# A minibinder against an archaeal thioredoxin family protein

The binder covers a surface built mostly from loops on a thioredoxin family protein from a Candidatus Bathyarchaeota archaeon. It takes in the Cys-Pro-Tyr-Cys motif, a neighbouring stretch rich in methionine and valine, a tryptophan-bearing loop and a short helix with acidic side chains.

Target sequence: MRKVELFVSPVCPYCPLARKLLAQYKVDNPGFEYIEVNTYTDEGIERGMSLQVMAVPCLVVDDEIKFAGWPFTADDITRVIQ

Starting binder, 94 residues: MWELFMKLLENEDFLEDMEDYYEEFERIYRKISRSKEGSDEYDEAMEELEEFMEEVLKKVGEYSEELVRLMGRYRIQNIGLMFRYVEHYKRKNQ

In silico complex, binder last:
């Protein structure tokens, strides 16, 4: 089962769009573990630093950065989760 | 891009410049977060953000033109997170 992390920030204009996409994607495709990582927490920013995350929103699958920035689509997500 | 950014964190002038910009970044974002997407207020605040980000990119480019080139179309998304990294780095190391 894939582990999917969406890195977000409360001061991020495109993060609401990415959050909406992932919320719908998870409803339609429930077979993966999904969490949001808030970069405005010490734990979240340290996680981003350890993975070398350079953008928000950023999608990470099994500890590998897949999309460093918006836009990306549901089809894009399917390609990296398989 | 990460390696270029990490090198800039060792530059105290870069850290101070980014810290100075961070207060303005948060001020502009608060206008965005208070507004409804599609409203005149939202559009005005987004334009202000874009103008501000061009100023920030010019300053970052004085330190590293390559870093700015690598950001490309994602520059707002990169810069927003860079502010958070700089703030975090300064709190933990200075």
């Amino acid at each position: 089962m894939r582990k999917v992390e969406l890195f977000v920030s409360p001061v991020c204009p495109y993060c609401p769009l990415a959050r909406k996409l992932l919320a719908q994607y998870k409803v339609d495709n429930p077979g993966f573990e999904y969490i949001e990582v808030n970069t405005y927490t010490d734990e979240g920013i340290e996680r981003g630093m350890s993975l070398q995350v350079m953008a928000v929103p950023c999608l990470v699958v099994d500890d590998e950065i897949k999309f460093a920035g918006w836009p990306f689509t549901a089809d894009d997500i399917t390609r990296v989760i398989q | 891009m990460w390696e270029l950014f990490m090198k800039l964190l060792e530059n105290e002038d870069f850290l101070e410049d980014m810290e100075d910009y961070y207060e303005e970044f948060e001020r502009i974002y608060r206008k965005i977060s208070r507004s409804k997407e599609g409203s005149d207020e939202y559009d005005e605040a987004m334009e202000e953000l874009e103008e501000f980000m061009e100023e920030v990119l010019k300053k970052v480019g004085e330190y590293s033109e390559e870093l700015v080139r690598l950001m490309g179309r994602y520059r707002i998304q990169n810069i927003g997170l860079m502010f958070r990294y700089v703030e975090h780095y300064k709190r933990k190391n200075q």

All structures and binding effects here are computed rather than measured, and may be mistaken. Each mutant is built on, and compared with, the best design so far, called the current lead. Swaps are always in the binder.

## The Met54 loop and the acidic edge

The first mutant combines Trp2Phe and Arg84Tyr. Trp2, in helix 1, rests on target Met49, Gln52 and Met54. Arg84, in helix 5, lies against target Tyr40 and Ile45, hydrogen-bonds to the Thr39 and Thr41 backbone, and pairs with Asp42. The modelled interaction gets much weaker. Phe2 no longer reaches Met49, and Tyr84 keeps only the packing on Tyr40 and Ile45. The lost polar network is a plausible cause, since tyrosine lacks arginine's charge and multiple donors.

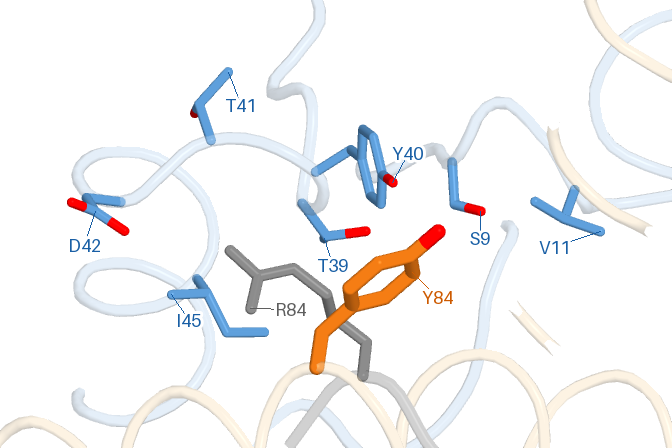
Arg84Tyr near target Thr39, Tyr40, Thr41 and Asp42, with the old side chain gray, the new one orange and target residues blue. Here and below, any dashes link polar atoms that lie close in one sampled model; only those that persist from model to model count as bonds in the text.

Trp2Tyr replaces the same indole, alongside His88Lys in helix 5, where histidine touches target Ile45 and Glu46. This mutant is strongly disfavored by the calculation. Tyr2 gives up Met49, while Lys88 reaches it and forms a salt bridge with Glu46. Binder Lys92 loses its own bridge to Glu46, so the new ion pair may merely displace an existing one.

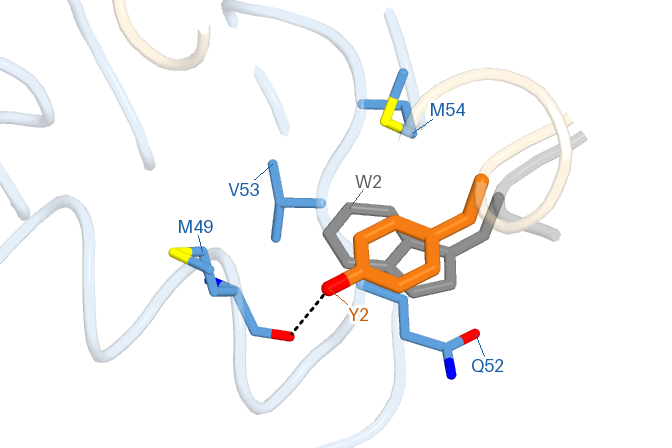
Trp2Tyr beside target Met49, Gln52 and Met54.

Near the end of helix 5, Arg91Ile and Lys92Trp replace residues that form salt bridges with target Asp42 and Glu46, respectively. The result is expected to be a far weaker binder. Ile91 makes no lasting contact, and Trp92 only grazes Glu46. Hydrophobic side chains probably suit this acidic edge poorly.

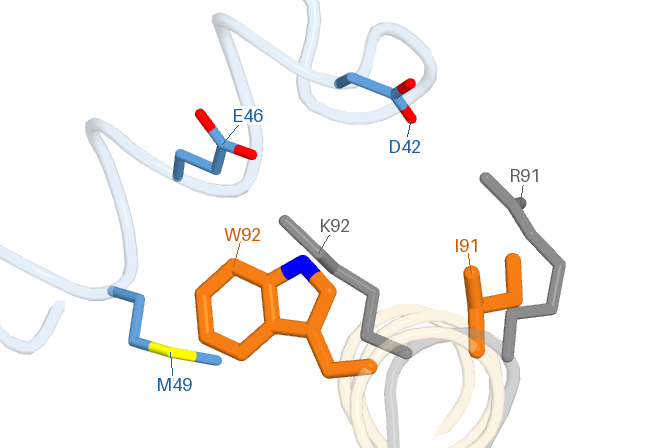
Arg91Ile and Lys92Trp near target Asp42, Glu46 and Met49.

## The cysteine loop and its neighbours

Met46Leu alters a helix 3 residue that leans on target Pro13, and Arg91Leu replaces the partner of target Asp42. The pair is predicted to be damaging. Leu46 still meets Pro13, but Leu91 has no steady partner, and binder Tyr22 loses its hydrogen bond to target Tyr40. Removing a positive charge from the acidic edge is again a likely contributor.

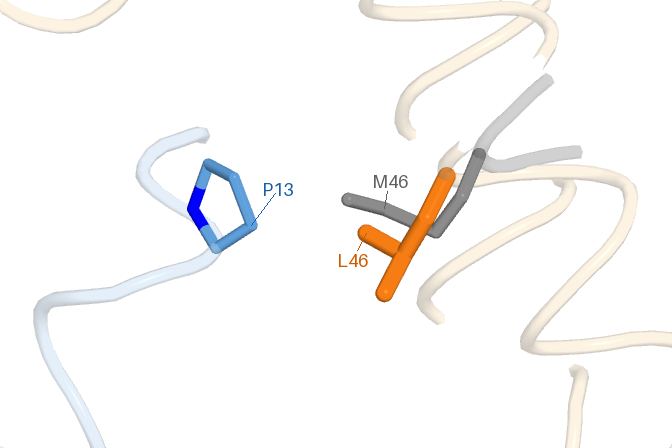
Met46Leu next to target Pro13.

Phe5Ile and Tyr74Met exchange two aromatic rings, one in helix 1 against target Met54 and one in a loop against target Gly69. The calculation disfavors this mutant. Both new side chains keep those partners, and binder Ile76 even gains target Pro13, so the contacts do not explain the decline.

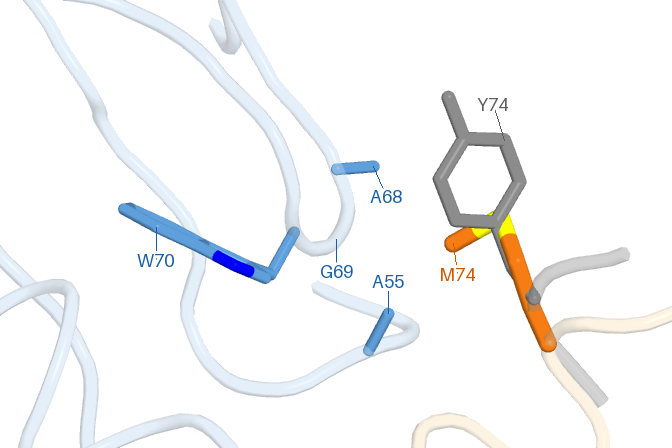
Tyr74Met beside target Ala68, Gly69 and Trp70.

Tyr22Arg replaces the helix 2 residue that hydrogen-bonds to target Tyr40. With it comes Leu81Arg, where the helix 5 leucine nestles among target Thr39, Val53, Met54, Ala55 and Val56. The modelled interaction becomes far weaker. No reliable binding arrangement emerges, so new contacts cannot be assigned. Placing a long, charged side chain in leucine's largely nonpolar site is the likeliest difficulty.

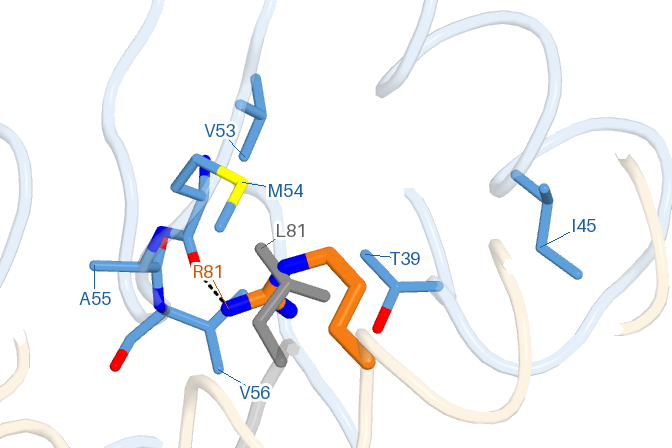
Leu81Arg among target Thr39, Val53, Met54, Ala55 and Val56.

Phe25Tyr and Ser33Leu both fall in helix 2, where Phe25 touches target Val11 and Ser33 has no regular partner. This mutant is expected to be a stronger binder and becomes the current lead. Tyr25 keeps the packing and adds a hydrogen bond to the Val11 backbone, while Leu33 stays clear of the target. The added hydroxyl offers a natural explanation, although an indirect effect of Leu33 is possible.

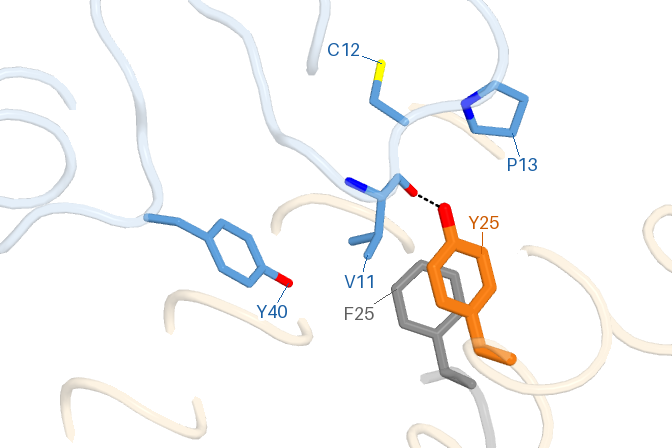
Phe25Tyr beside target Val11, Cys12, Pro13 and Tyr40.

## The Thr39–Asp42 segment

Tyr22Leu removes the hydroxyl that bonds to target Tyr40, and Arg84Ile removes the guanidinium that engages the target's Thr39 and Thr41 backbone and Asp42. Together they are predicted to be highly damaging. Leu22 disengages, though binder Glu26 now bonds to Tyr40. Ile84 still lies against Thr39, Tyr40 and Ile45 but makes no polar contacts, suggesting that packing alone is insufficient here.

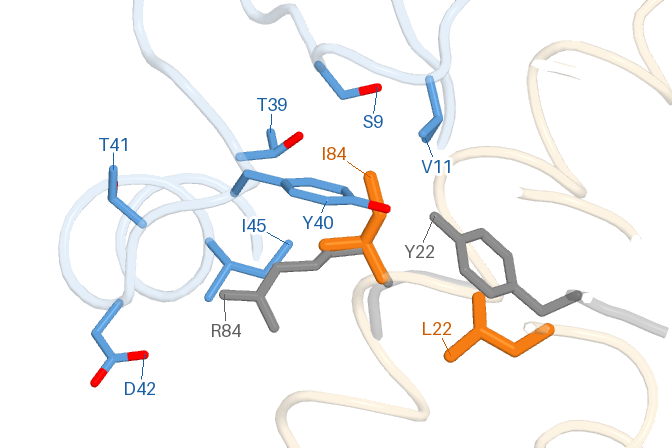
Arg84Ile and Tyr22Leu, shown with target Thr39, Tyr40, Asp42 and Ile45.

Arg84Glu reverses the charge facing that same segment, accompanied by Asn78His, at a helix 5 residue bonded to the target's Met54 backbone. Predicted binding drops sharply. His78 preserves its bond and adds packing on Met54. Glu84 bonds to target Ser9 and Thr39, while binder Tyr22, Tyr25 and Tyr29 lose their hydrogen bonds. A carboxylate cannot donate to backbone carbonyls and may be repelled by Asp42.

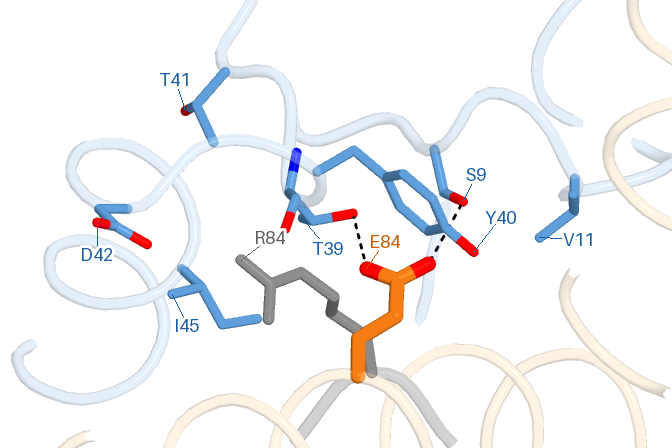
Arg84Glu near target Ser9, Thr39, Tyr40 and Asp42.

## The Gly69 and Pro13 loops

Met46Leu is paired with Tyr74Asp. In the current lead, Met46 touches target Tyr14 and Tyr74 covers target Gly69. The calculation heavily disfavors the combination. Leu46 falls out of contact, Asp74 merely brushes target Trp70, and binder Tyr29 loses its bond to the target's Pro10 backbone. A charge beside this mostly nonpolar loop may be costly, though the two swaps cannot be separated.

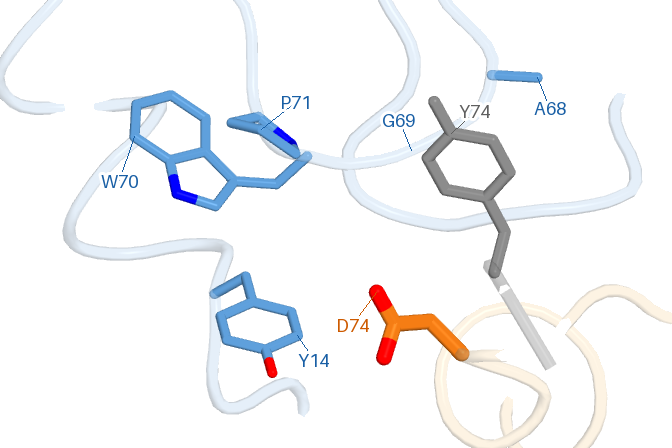
Tyr74Asp beside target Ala68, Gly69, Trp70 and Pro71.

Leu49Phe enlarges a helix 3 residue resting on target Pro13, while Tyr74Leu replaces the ring over target Gly69. A much weaker binder is expected. Phe49 has no stable contact, Leu74 hardly reaches Ala68 and Gly69, and binder Tyr22 and Tyr25 let go of target Tyr40 and Val11. The bulkier Phe49 may disturb the seating of helix 2.

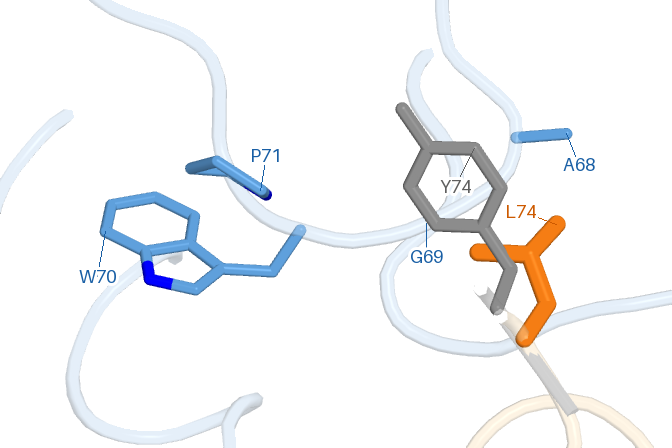
Tyr74Leu near target Ala68, Gly69 and Trp70.

Tyr29Glu changes a helix 2 residue that spans target Pro10 through Pro13 and bonds to the Pro10 backbone; Tyr74Asn again alters the Gly69 contact. The modelled interaction weakens greatly. Glu29 and binder Tyr25 now bond to target Tyr40, Tyr25 leaves Val11, and Asn74 only skims its loop. Helix 2 appears to shift, perhaps because glutamate cannot cover the nonpolar surface that tyrosine does.

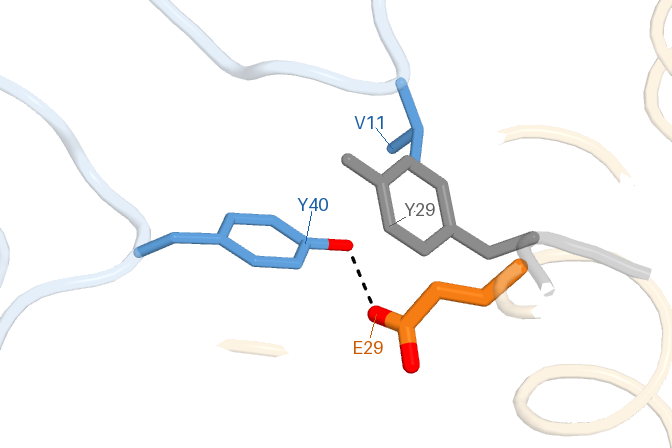
Tyr29Glu with target Val11 and Tyr40, the old binder overlaid on the new pose.

## The Cys12–Val56 patch and the Met54 loop

Trp2Phe, at the contact with target Met49, Gln52 and Met54, is now combined with Gly80Ile, at a helix 5 position with no steady target contact. The swaps are predicted to be advantageous, and this mutant becomes the current lead. Phe2 keeps tryptophan's partners. Ile80 reaches target Cys12, Tyr14 and Val56, while binder Ile76 and Tyr74 gain target Tyr14 and Trp70, respectively. Isoleucine probably fills space that glycine leaves empty, although neither swap is tested alone.

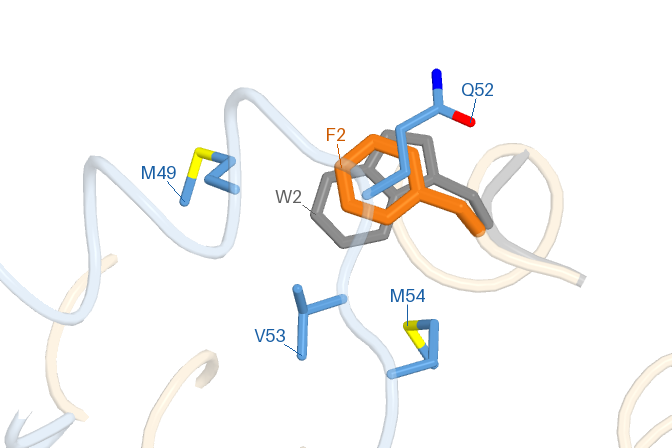
Trp2Phe against target Met49, Gln52 and Met54.

Ile80Thr puts a smaller, polar residue at the contact with target Cys12, Tyr14 and Val56, and Arg91Ser removes the partner of target Asp42. This mutant is expected to be a weaker binder. Thr80 trades Tyr14 for Val11, Ser91 makes no lasting contact, and the added packing by binder Ile76 and Tyr74 disappears. Both poorer filling and the lost charge could contribute.

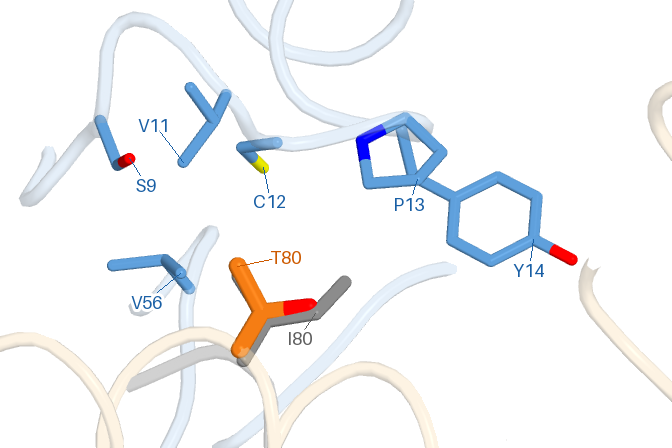
Ile80Thr among target Val11, Cys12, Tyr14 and Val56.

Phe2Asn replaces the ring on target Met49, Gln52 and Met54, and Tyr29Met replaces the one that covers target Val11 through Pro13 and bonds to Pro10. The modelled interaction gets weaker. Asn2 bonds to the Gln52 backbone but loses Met49. Met29 keeps only Val11, and binder Tyr22 and Tyr25 lose their hydrogen bonds, again suggesting that Tyr29 helps position helix 2.

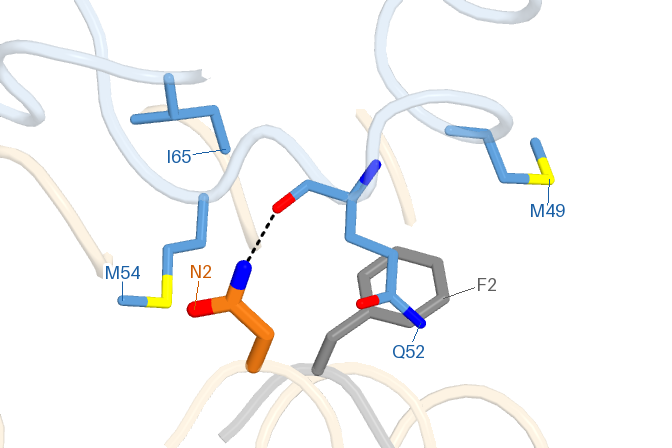
Phe2Asn near target Met49, Gln52 and Met54.

Ile80Arg and Leu81Gln change adjacent residues, the first lying on target Cys12, Tyr14 and Val56, the second on Thr39 and Val53 through Val56. They are predicted to be severely damaging. Arg80 touches only Cys12 and Pro13, and Gln81 only Met54 and Ala55. Neither reaches Val56, consistent with a hydrophobic patch that accommodates polar groups badly.

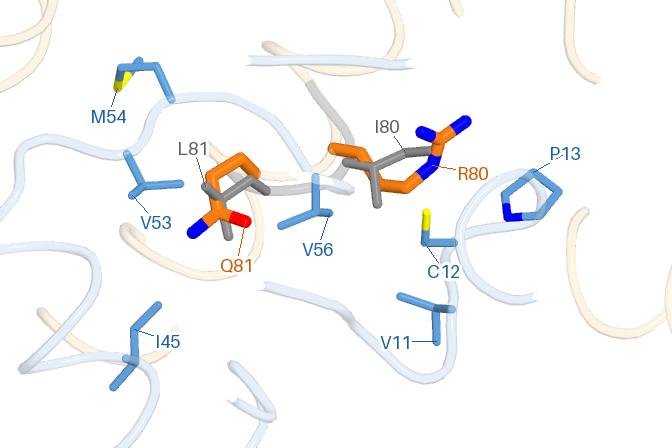
Ile80Arg and Leu81Gln near target Cys12, Pro13, Met54 and Val56.

## The Asp42–Met49 helix and the Trp70 loop

Tyr74Phe removes the hydroxyl from the ring on target Gly69 and Trp70. His88Tyr replaces a residue that now touches target Asp42, Ile45 and Glu46 and hydrogen-bonds to the last. The pair is predicted to be tolerated, with no clear gain, and is not carried forward. Phe74 keeps its contacts and Tyr88 adds Met49, but binder Lys92 loses its bridge to Glu46, possibly cancelling any benefit.

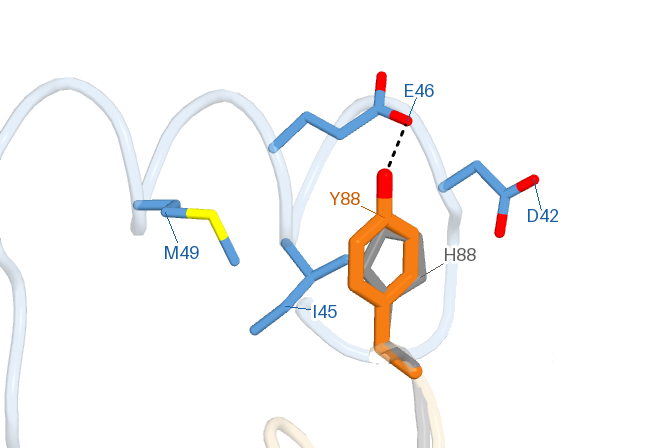
His88Tyr beside target Asp42, Ile45, Glu46 and Met49.

Phe2Tyr adds a hydroxyl near target Met49, Gln52 and Met54. Tyr85Glu replaces a helix 5 ring that lies on target Ile45 and Met49 and bonds to the Gly48, Met49 and Val53 backbone. The modelled interaction is essentially unchanged, and the current lead stays. Glu85 retains only Ile45, while Tyr2 bonds to the Met49 backbone. That bond may compensate, or Tyr85 may matter less than its contacts imply.

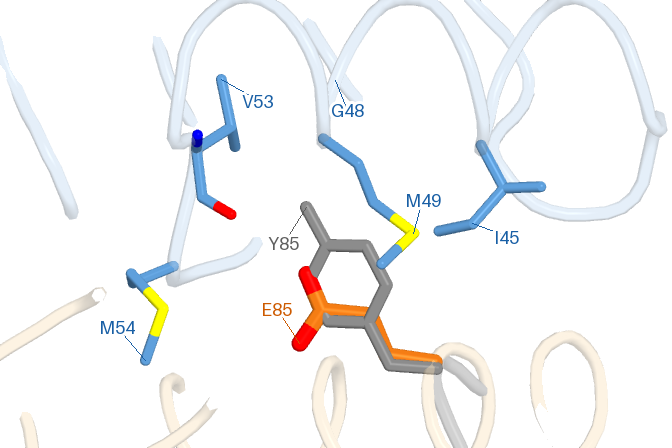
Tyr85Glu near target Ile45, Gly48, Met49 and Val53.

Tyr74Ala strips away the ring on target Gly69 and Trp70, and Arg91Lys shortens the partner of target Asp42. The calculation rates this mutant about level with the current lead, which is retained. Ala74 and Lys91 scarcely touch the target, and binder Lys92 loses its bridge to Asp42. The ring thus seems dispensable in this background, and a nearby positive charge may suffice at position 91.

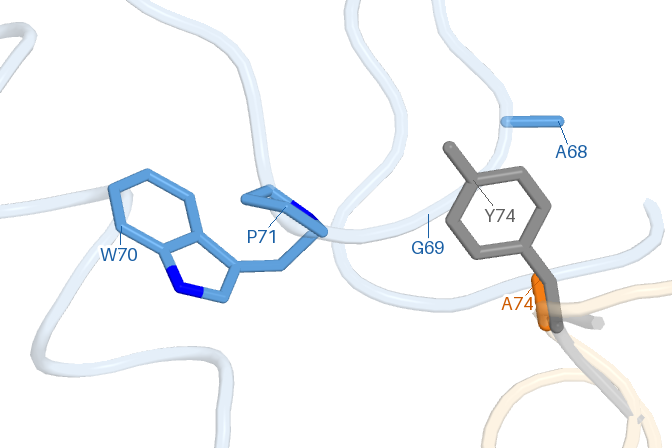
Tyr74Ala beside target Ala68, Gly69 and Trp70.

## The whole interface

The best design overall carries Trp2Phe, Phe25Tyr, Ser33Leu and Gly80Ile. It is expected to be a far stronger binder than the starting design, and its interface is modelled with confidence.

Final binder: MFELFMKLLENEDFLEDMEDYYEEYERIYRKILRSKEGSDEYDEAMEELEEFMEEVLKKVGEYSEELVRLMGRYRIQNIILMFRYVEHYKRKNQ

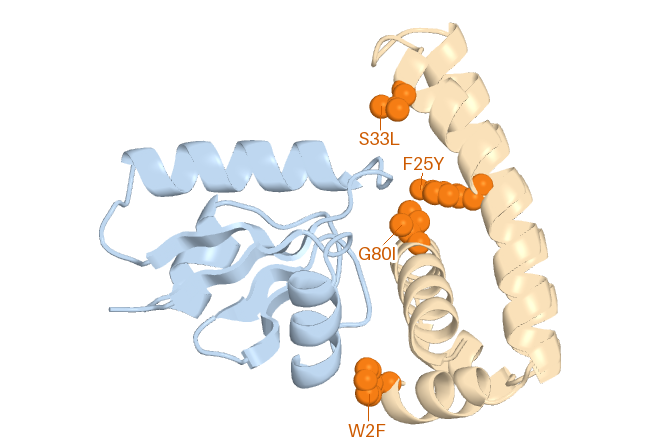
The final complex, with the target pale blue, the binder pale orange and side chains that differ from the start as orange spheres.

Because swaps come in pairs, the role of each position is an inference. The predictions favor a hydrophobic centre, with binder Ile80 and Leu81 covering target Cys12, Tyr14 and Val53 through Val56. Beside it they favor Arg84, donating hydrogen bonds to the target's Thr39 and Thr41 backbone. On helix 2 they favor tyrosines at positions 25 and 29, which both cover the target's Pro10–Pro13 loop and bond to its backbone, with Tyr22 reaching target Tyr40.

At the margins, the calculation prefers an aromatic residue at binder position 2 near target Met54, and positive charges at 91 and 92 facing target Asp42 and Glu46. Positions 74, 85 and 88 accept some substitutions without predicted gain, although several mutants altered at 74 and one at 88 fare poorly. The predictions argue against polar or charged residues at 80 and 81, replacing Arg84 or Tyr29, and removing positive charge from the acidic edge.